What a nanobody needs at the surface of ribosomal protein bL21

A glutamate on a loop of the target meets several nanobody residues at once, close to a stretch of hydrophobic side chains on the target's strands. The target is bL21, a protein of the bacterial large ribosomal subunit. Every structure and binding outcome here is computed rather than measured.

Target sequence: MYAIVEILGEQVKAVPGEEVIVPFMDGKDEGENLTFDRVMLISGDGEPIIGQPVIEGATVKAKVVEHFKDDKVIVFKKKRRTGYHKKQGHRQNLTRLMVEEIFTG

Starting nanobody: DVQLVESGGGLVQPGGSLRLSCAASGFTFSDYNMGWFRQAPGKEREFIGTIIVIIDLTWYAVSEKGRFTISRDNSKNTLYLQMNSLRPEDTAVYYCARSGEQGRMSESPYWGQGTLVTVSS

Folding the sequences together gives this model.
């Protein structure tokens, strides 16, 4: 069983007991319980439940695991520099969530 | 008011291809999820797949294994089902459907009349 849920404009596959990585969720603390209500699809053993545009009453519950920055590996030749990517070594701010439950409504 | 009319069914040999069309009217075509179902003789109706318009995603039942492709042309208010590598077990009446207000599309009141596809050697 899984759901497709919209989080911060992105479609996320949510499976209970699995983690998902989403865009940074500013103002949410580690350990905080979140409820997402833009559930577009719930899949099971047969025909899915599909929203129009969302499934009324469906929710996904998740817990914030951590906020972190994406590790970008900037490949340098050892004998070269180097600093030309120093300002562009920008890392994406992300949030890891633990998906806990899918409610079909 | 809402009308769905399937076409393109017929007889095809195993391994062949066929494209079904579903002409839609009576609603704003681009705003509603639409999908395909089929019913083989003596079997329950089987879900094939759907377009989910809000995220522009096509979802397929696992049993199709990439042989079928659903698409649409909003300028023609038409949903398509491209079927490749057809097998005798694909013989069925094929239906298009539009989503209702809630629940599964199979529970919607909005269905076409069906088009028969026969796959026979």
């Amino acid at each position: 069983m899984y759901a497709i849920v919209e989080i911060l404009g992105e479609q996320v596959k949510a499976v209970p007991g699995e983690e998902v990585i989403v865009p940074f969720m500013d103002g949410k603390d580690e350990g905080e319980n979140l409820t997402f209500d833009r559930v577009m699809l719930i899949s099971g053993d047969g025909e899915p439940i599909i929203g129009q545009p969302v499934i009324e009453g469906a929710t996904v519950k998740a817990k914030v695991v951590e906020h972190f920055k994406d590790d970008k590996v900037i490949v340098f030749k050892k004998k070269r520099r180097t600093g030309y990517h120093k300002k562009q070594g920008h890392r994406q701010n992300l949030t890891r969530l633990m998906v806990e439950e899918i409610f079909t409504g | 008011d809402v009308q769905l009319v399937e076409s393109g069914g017929g007889l095809v040999q195993p391994g062949g291809s066929l494209r079904l069309s579903c002409a839609a009217s009576g609603f704003t075509f681009s705003d509603y999820n639409m999908g395909w179902f089929r019913q083989a003789p003596g079997k329950e109706r089987e879900f094939i797949g759907t377009i989910i318009v809000i995220i522009d995603l096509t979802w397929y039942a696992v049993s199709e294994k990439g042989r079928f492709t659903i698409s649409r042309d909003n300028s023609k208010n038409t949903l398509y089902l491209q079927m490749n590598s057809l097998r005798p077990e694909d013989t069925a009446v094929y239906y298009c459907a539009r989503s209702g207000e809630q629940g599964r599309m199979s529970e919607s009141p909005y269905w076409g009349q069906g088009t028969l596809v026969t796959v026979s050697s």

Numbering runs sequentially along each chain and follows no antibody scheme. Each mutant is made from, and compared with, the best design so far.

1. Does E107→S, in the binder's CDR3, leave predicted binding increased, decreased or unchanged? Result: Decreased. E107 has no steady contact with the target, yet the serine mutant cannot be placed with confidence. The contacts do not explain the loss.

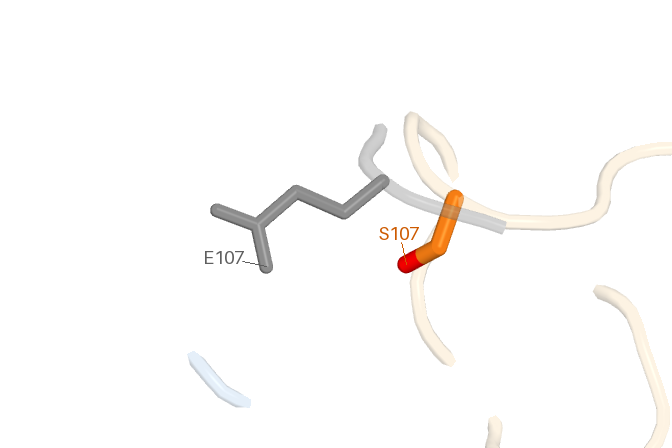
E107→S, with no target residue near enough to draw; close-ups show the old side chain gray, the new one orange and target residues blue. The close-ups each come from a single predicted structure, whose polar contacts are dashed; the text follows the consensus of the predictions, so the two can differ.

2. Is a mutant with Y32→N in CDR1 and E101→G in CDR3 predicted to be better, worse or tied? Result: Better, and both edits carry forward. Position 32 stops resting against target Q52, while G101 grazes target I50 and Q52, where the glutamate has no steady partner. Binder Q102 gains contact with target G51, I55 and E56, though binder D31 and N33 lose hydrogen bonds and binder T50 leaves target I50. CDR3 may be settling closer, but neither edit can take the credit alone.

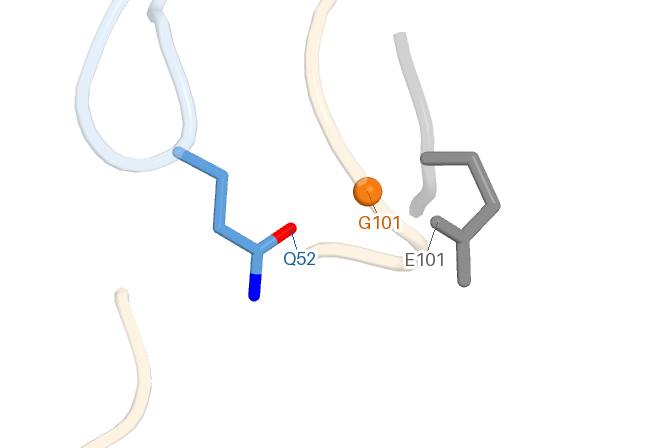
E101→G beside target Q52.

3. Does G103→M in CDR3 cost us any predicted binding? Result: Yes, a great deal. The glycine makes a backbone-to-backbone hydrogen bond with target I50, and methionine yields no reliable complex. So close an approach may leave no room for a side chain.

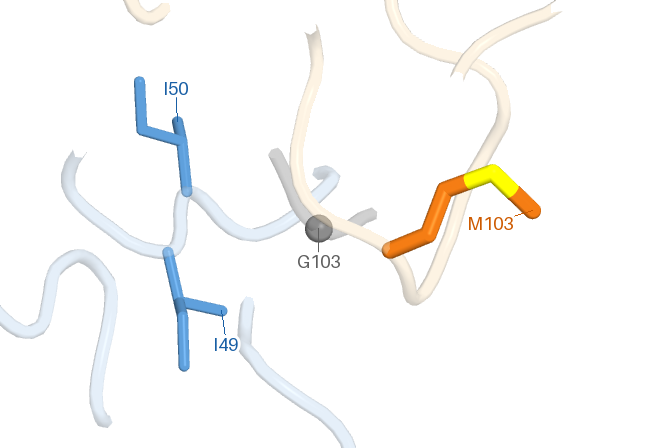
G103→M with target I49 and I50.

4. Could you say whether Q102→Y in CDR3 is likely to hurt the interaction? Result: Yes, it is predicted to hurt badly. The glutamine lies against target G51, I55 and E56 and hydrogen-bonds to the E56 backbone. With tyrosine the binder's placement becomes uncertain, perhaps because a rigid ring cannot stand in for a flexible amide.

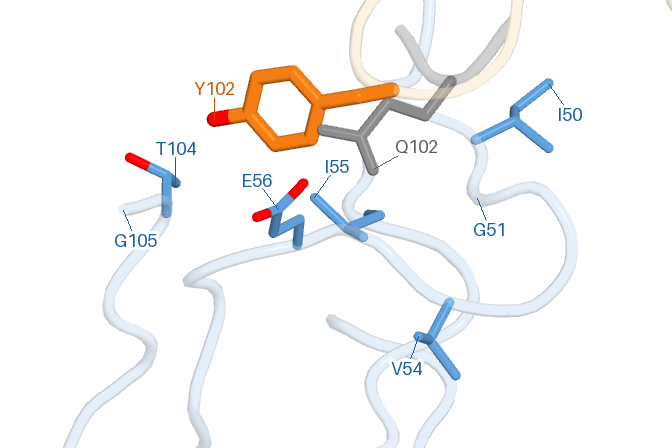
Q102→Y among target I50, G51, V54, I55 and E56.

5. Is predicted binding better after G103→I in CDR3, or not? Result: Not better; it is far worse. The backbone bond to target I50 disappears and binder Q102 slips off target G51, although binder I52 picks up target L41. With methionine failing too, this position probably needs glycine's small size or backbone freedom.

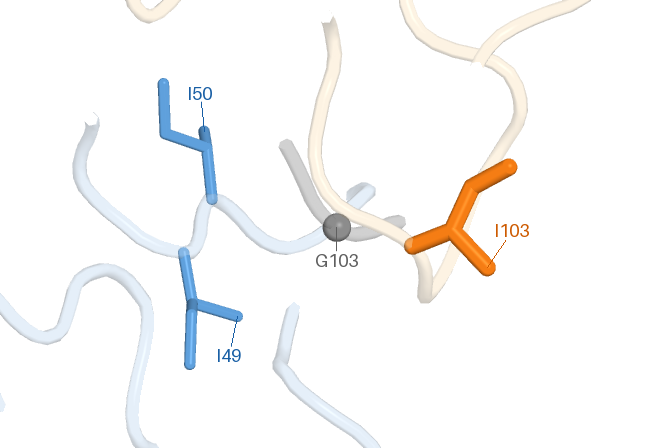
G103→I with target I49 and I50.

6. True or false: R104→K in CDR3 is expected to outperform the best design so far? Result: False, the two roughly tie, and arginine stays. Lysine lies along target E47 and I49 just as arginine does. Either long, positive side chain seems to suit this acidic and hydrophobic pair.

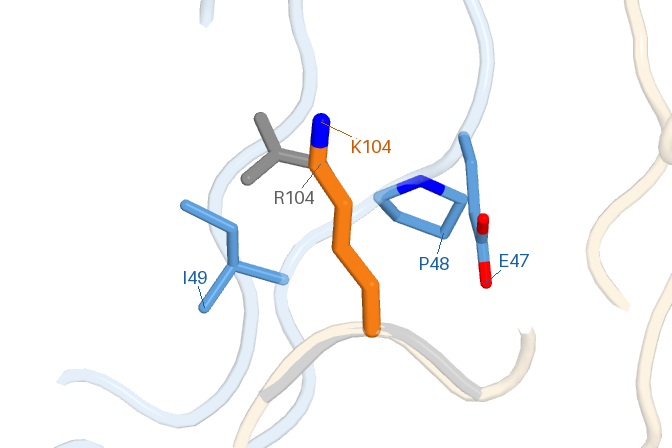
R104→K with target E47, P48 and I49.

7. How would you classify predicted binding after M105→R in CDR3: increased, decreased or unchanged? Result: Sharply decreased. M105 hydrogen-bonds to target E47 through its own backbone, and the arginine mutant has no trustworthy pose. Arginine offers the same backbone, so that contact does not explain the loss.

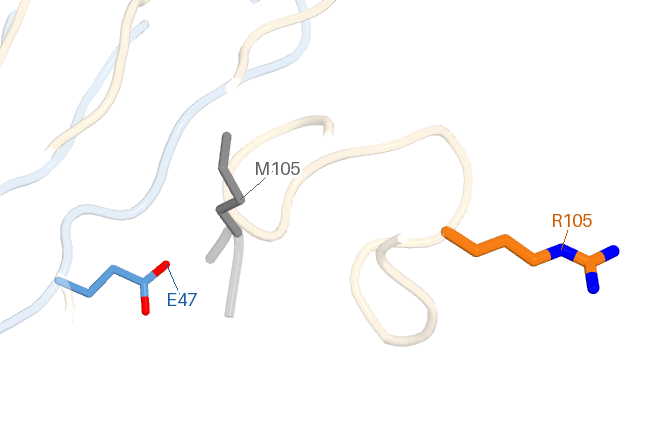
M105→R near target E47, with the mutant laid onto the earlier design's pose.

8. Which tag fits S106→G in CDR3: better, worse or tie? Result: Far worse in the prediction. Serine holds target E47 with both backbone and side-chain hydrogen bonds, whereas glycine gives no dependable complex. Removing the hydroxyl and loosening the loop may both contribute.

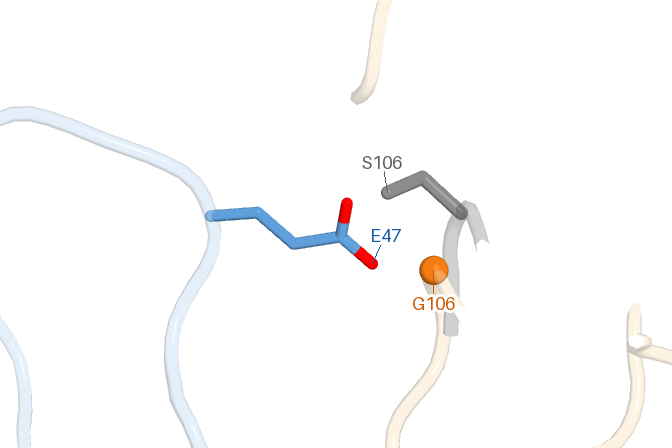
S106→G beside target E47.

9. Does S106→T cost us anything? Result: Yes, predicted binding falls. Threonine keeps both bonds to target E47, and CDR2 even adds contacts, but framework residues F37 and F47 of the binder lose their packing against target E47 and P48, respectively. The extra methyl group may nudge the target loop away from the framework.

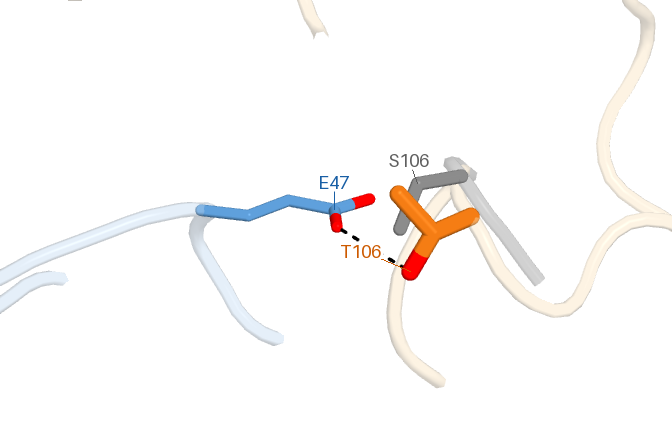
S106→T beside target E47.

10. Would you expect I55→Y, in the binder's CDR2, to hurt the interaction? Result: Yes, it is predicted to hurt. Isoleucine touches target Q11 and M40, and tyrosine reaches I4 and L41 as well. The ring may fit these strands awkwardly despite touching more of them.

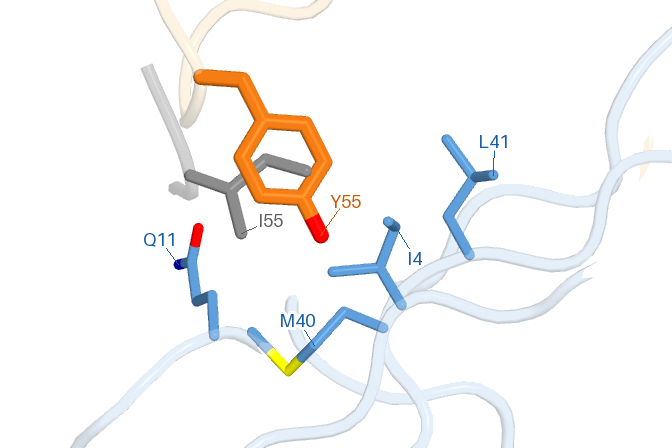
I55→Y with target I4, Q11, M40 and L41.

11. Is modelled binding better after I52→R in CDR2, or not? Result: No, it is worse. The side chain trades target I50 for M40, and binder I55 loses its own contact with M40. Binder N33 and T50 regain their earlier contacts, but a charge is probably a poor exchange for isoleucine among these hydrophobic residues.

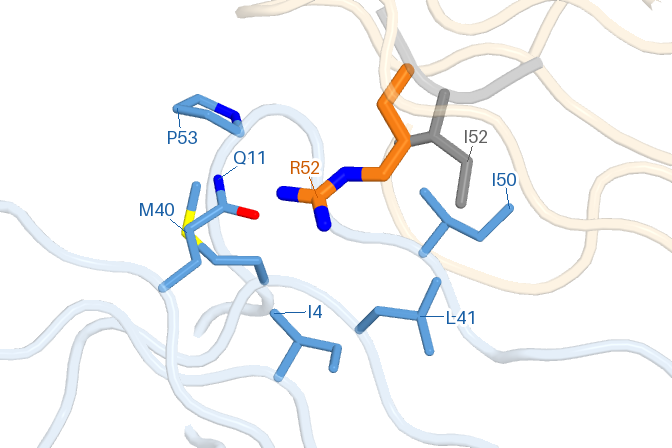
I52→R among target I4, Q11, M40, L41, I50 and P53.

12. True or false: I54→L in CDR2 would beat the best design so far? Result: False, they are predicted to be about level, so isoleucine stays. Leucine keeps target M40 and adds P53, while binder W59 gains a hydrogen bond to target S43. The position appears to accept either aliphatic shape.

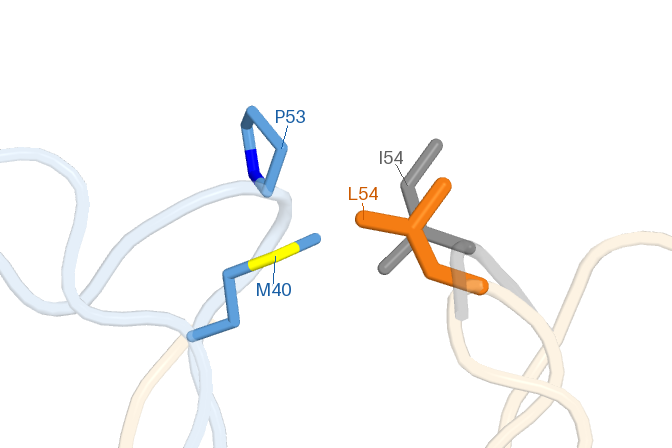
I54→L with target M40 and P53.

13. Is computed binding increased, decreased or unchanged by R104→N in CDR3? Result: Decreased. Asparagine still meets target E47 but no longer reaches I49. Since lysine holds both and ties with arginine, length, positive charge or both seem to matter.

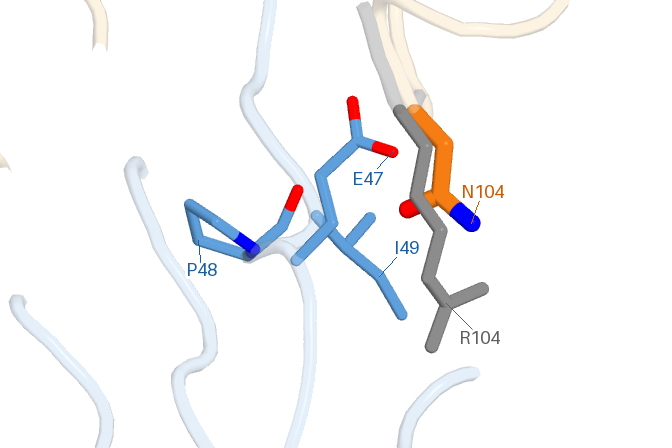
R104→N with target E47, P48 and I49.

14. Better, worse or tie for W59→Q in CDR2? Result: Better in the prediction, and the edit carries forward. Glutamine preserves tryptophan's hydrogen bond to target Y2 and its contacts with S43 and P48, adding a bond to S43 and packing against Y2. Binder F47 now reaches target G46, and binder I52 and I55 reach target L41. A slimmer side chain may let the surfaces close together.

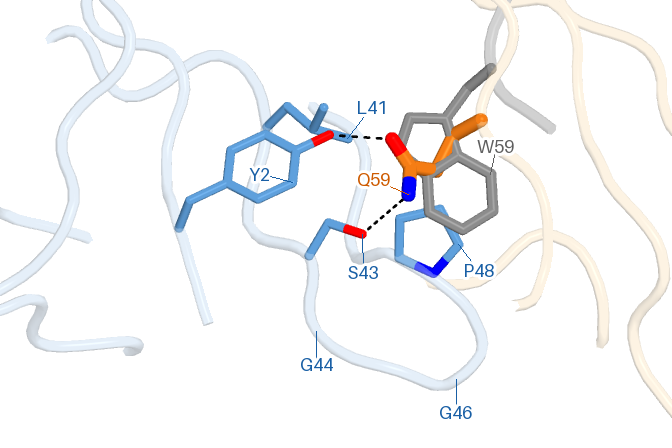
W59→Q with target Y2, L41, S43, G44, G46 and P48.

15. Do we pay anything for I55→L in the binder's CDR2? Result: No, predicted binding improves, and leucine is kept. Both side chains touch target I4, Q11, M40 and L41, so the contacts alone do not explain the gain. Leucine's shape may simply fit this patch better than that of isoleucine or tyrosine.

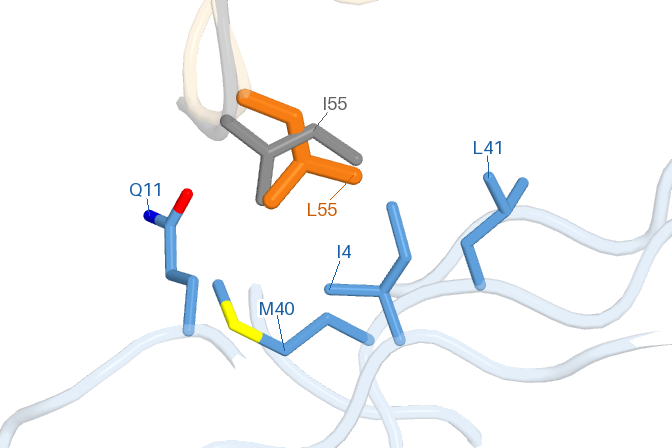
I55→L with target I4, Q11, M40 and L41.

16. Can you tell whether Q59→Y in CDR2 is likely to hurt? Result: No, it is predicted to help, and tyrosine carries forward. It gives up the hydrogen bonds to target Y2 and S43 for one to the G44 backbone, and lies against L41 as well as S43 and P48. Binder I52 loses target L41. A ring that packs while its hydroxyl anchors to the backbone plausibly outweighs these losses.

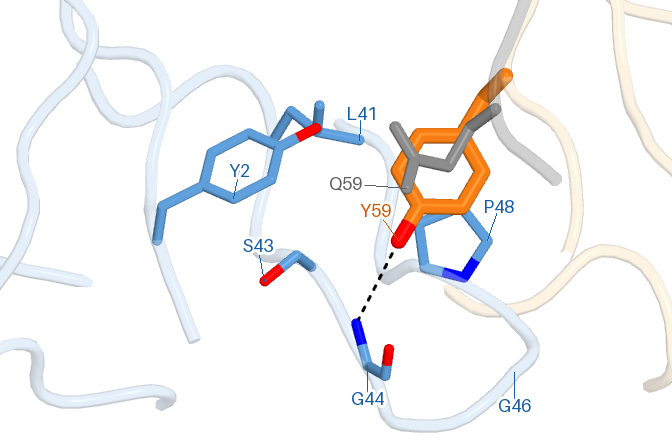
Q59→Y with target Y2, L41, S43, G44, G46 and P48.

17. Is predicted binding better with L57→D in CDR2, or not? Result: No, it is worse. Leucine only brushes target I4 and L41, and aspartate makes no lasting contact, though binder I52 regains target L41. A charge may be unwelcome even at the rim of this hydrophobic patch.

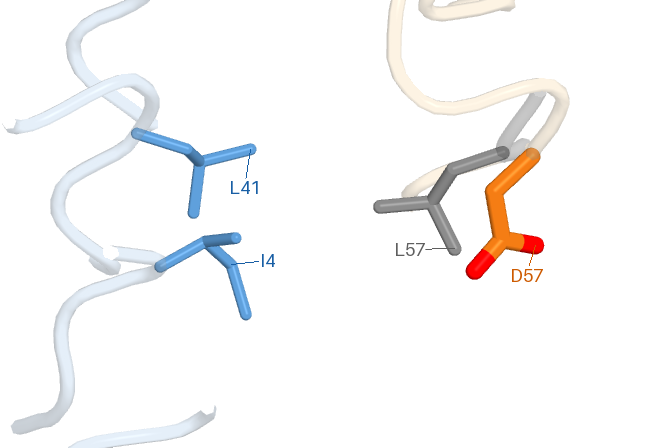
L57→D with target I4 and L41.

18. True or false: Y59→W in CDR2 with Q102→P in CDR3 would outperform the best design so far? Result: False, it is predicted to underperform. Tryptophan recovers the bond to target Y2 and keeps P48, but loses L41, S43 and G44. Proline touches target Q52 in place of G51 and E56. Each edit removes a hydrogen bond to the target's backbone, and this mutant cannot divide the blame between them.

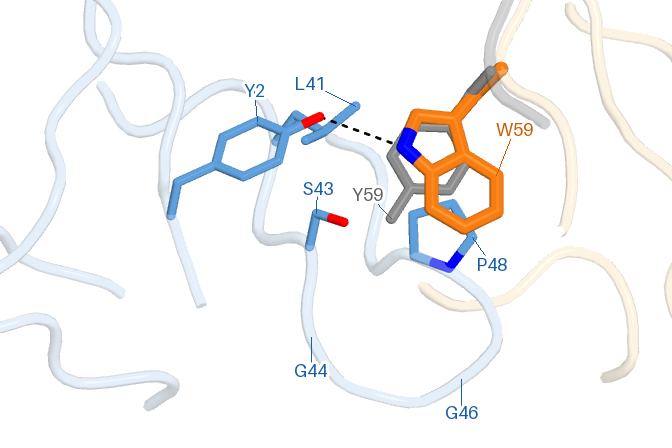
Y59→W with target Y2, L41, S43, G44, G46 and P48.

The best design overall is mutant 16, which carries Y32→N, I55→L, W59→Y and E101→G. It is predicted to bind far better than the start, and its interface is modelled with confidence.

Final sequence: DVQLVESGGGLVQPGGSLRLSCAASGFTFSDNNMGWFRQAPGKEREFIGTIIVILDLTYYAVSEKGRFTISRDNSKNTLYLQMNSLRPEDTAVYYCARSGGQGRMSESPYWGQGTLVTVSS

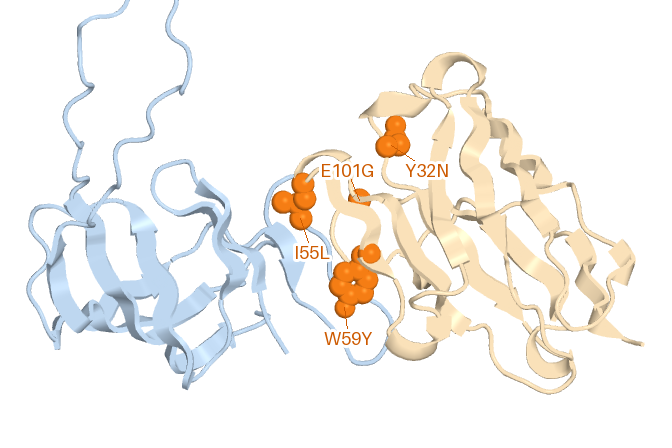
The whole final complex, with the target pale blue, the binder pale orange and the side chains that differ from the start as orange spheres.

So what does this target want from a binder? Along its loop from E47 to E56, the predictions favor a close-fitting CDR3. Binder Q102 bonds to the backbone of target E56, G103 pairs with the backbone of target I50, and a long, positive residue at 104 spans target E47 and I49. Binder M105 and S106 hydrogen-bond to target E47, with framework F37 and F47 packed against it, and binder S99 bonds to target Q52.

In CDR2, the predictions favor aliphatic side chains at 52, 54, 55 and 57, facing target I4, M40, L41 and I50, with leucine preferred at 55. At binder position 59 they favor tyrosine, which combines packing with a bond to the backbone of target G44. They argue against charges at binder positions 52 and 57, tyrosine at 55 or 102, bulk at 103 and a short side chain at 104. They also favor keeping binder M105, S106 and E107, even though E107 makes no steady contact with the target.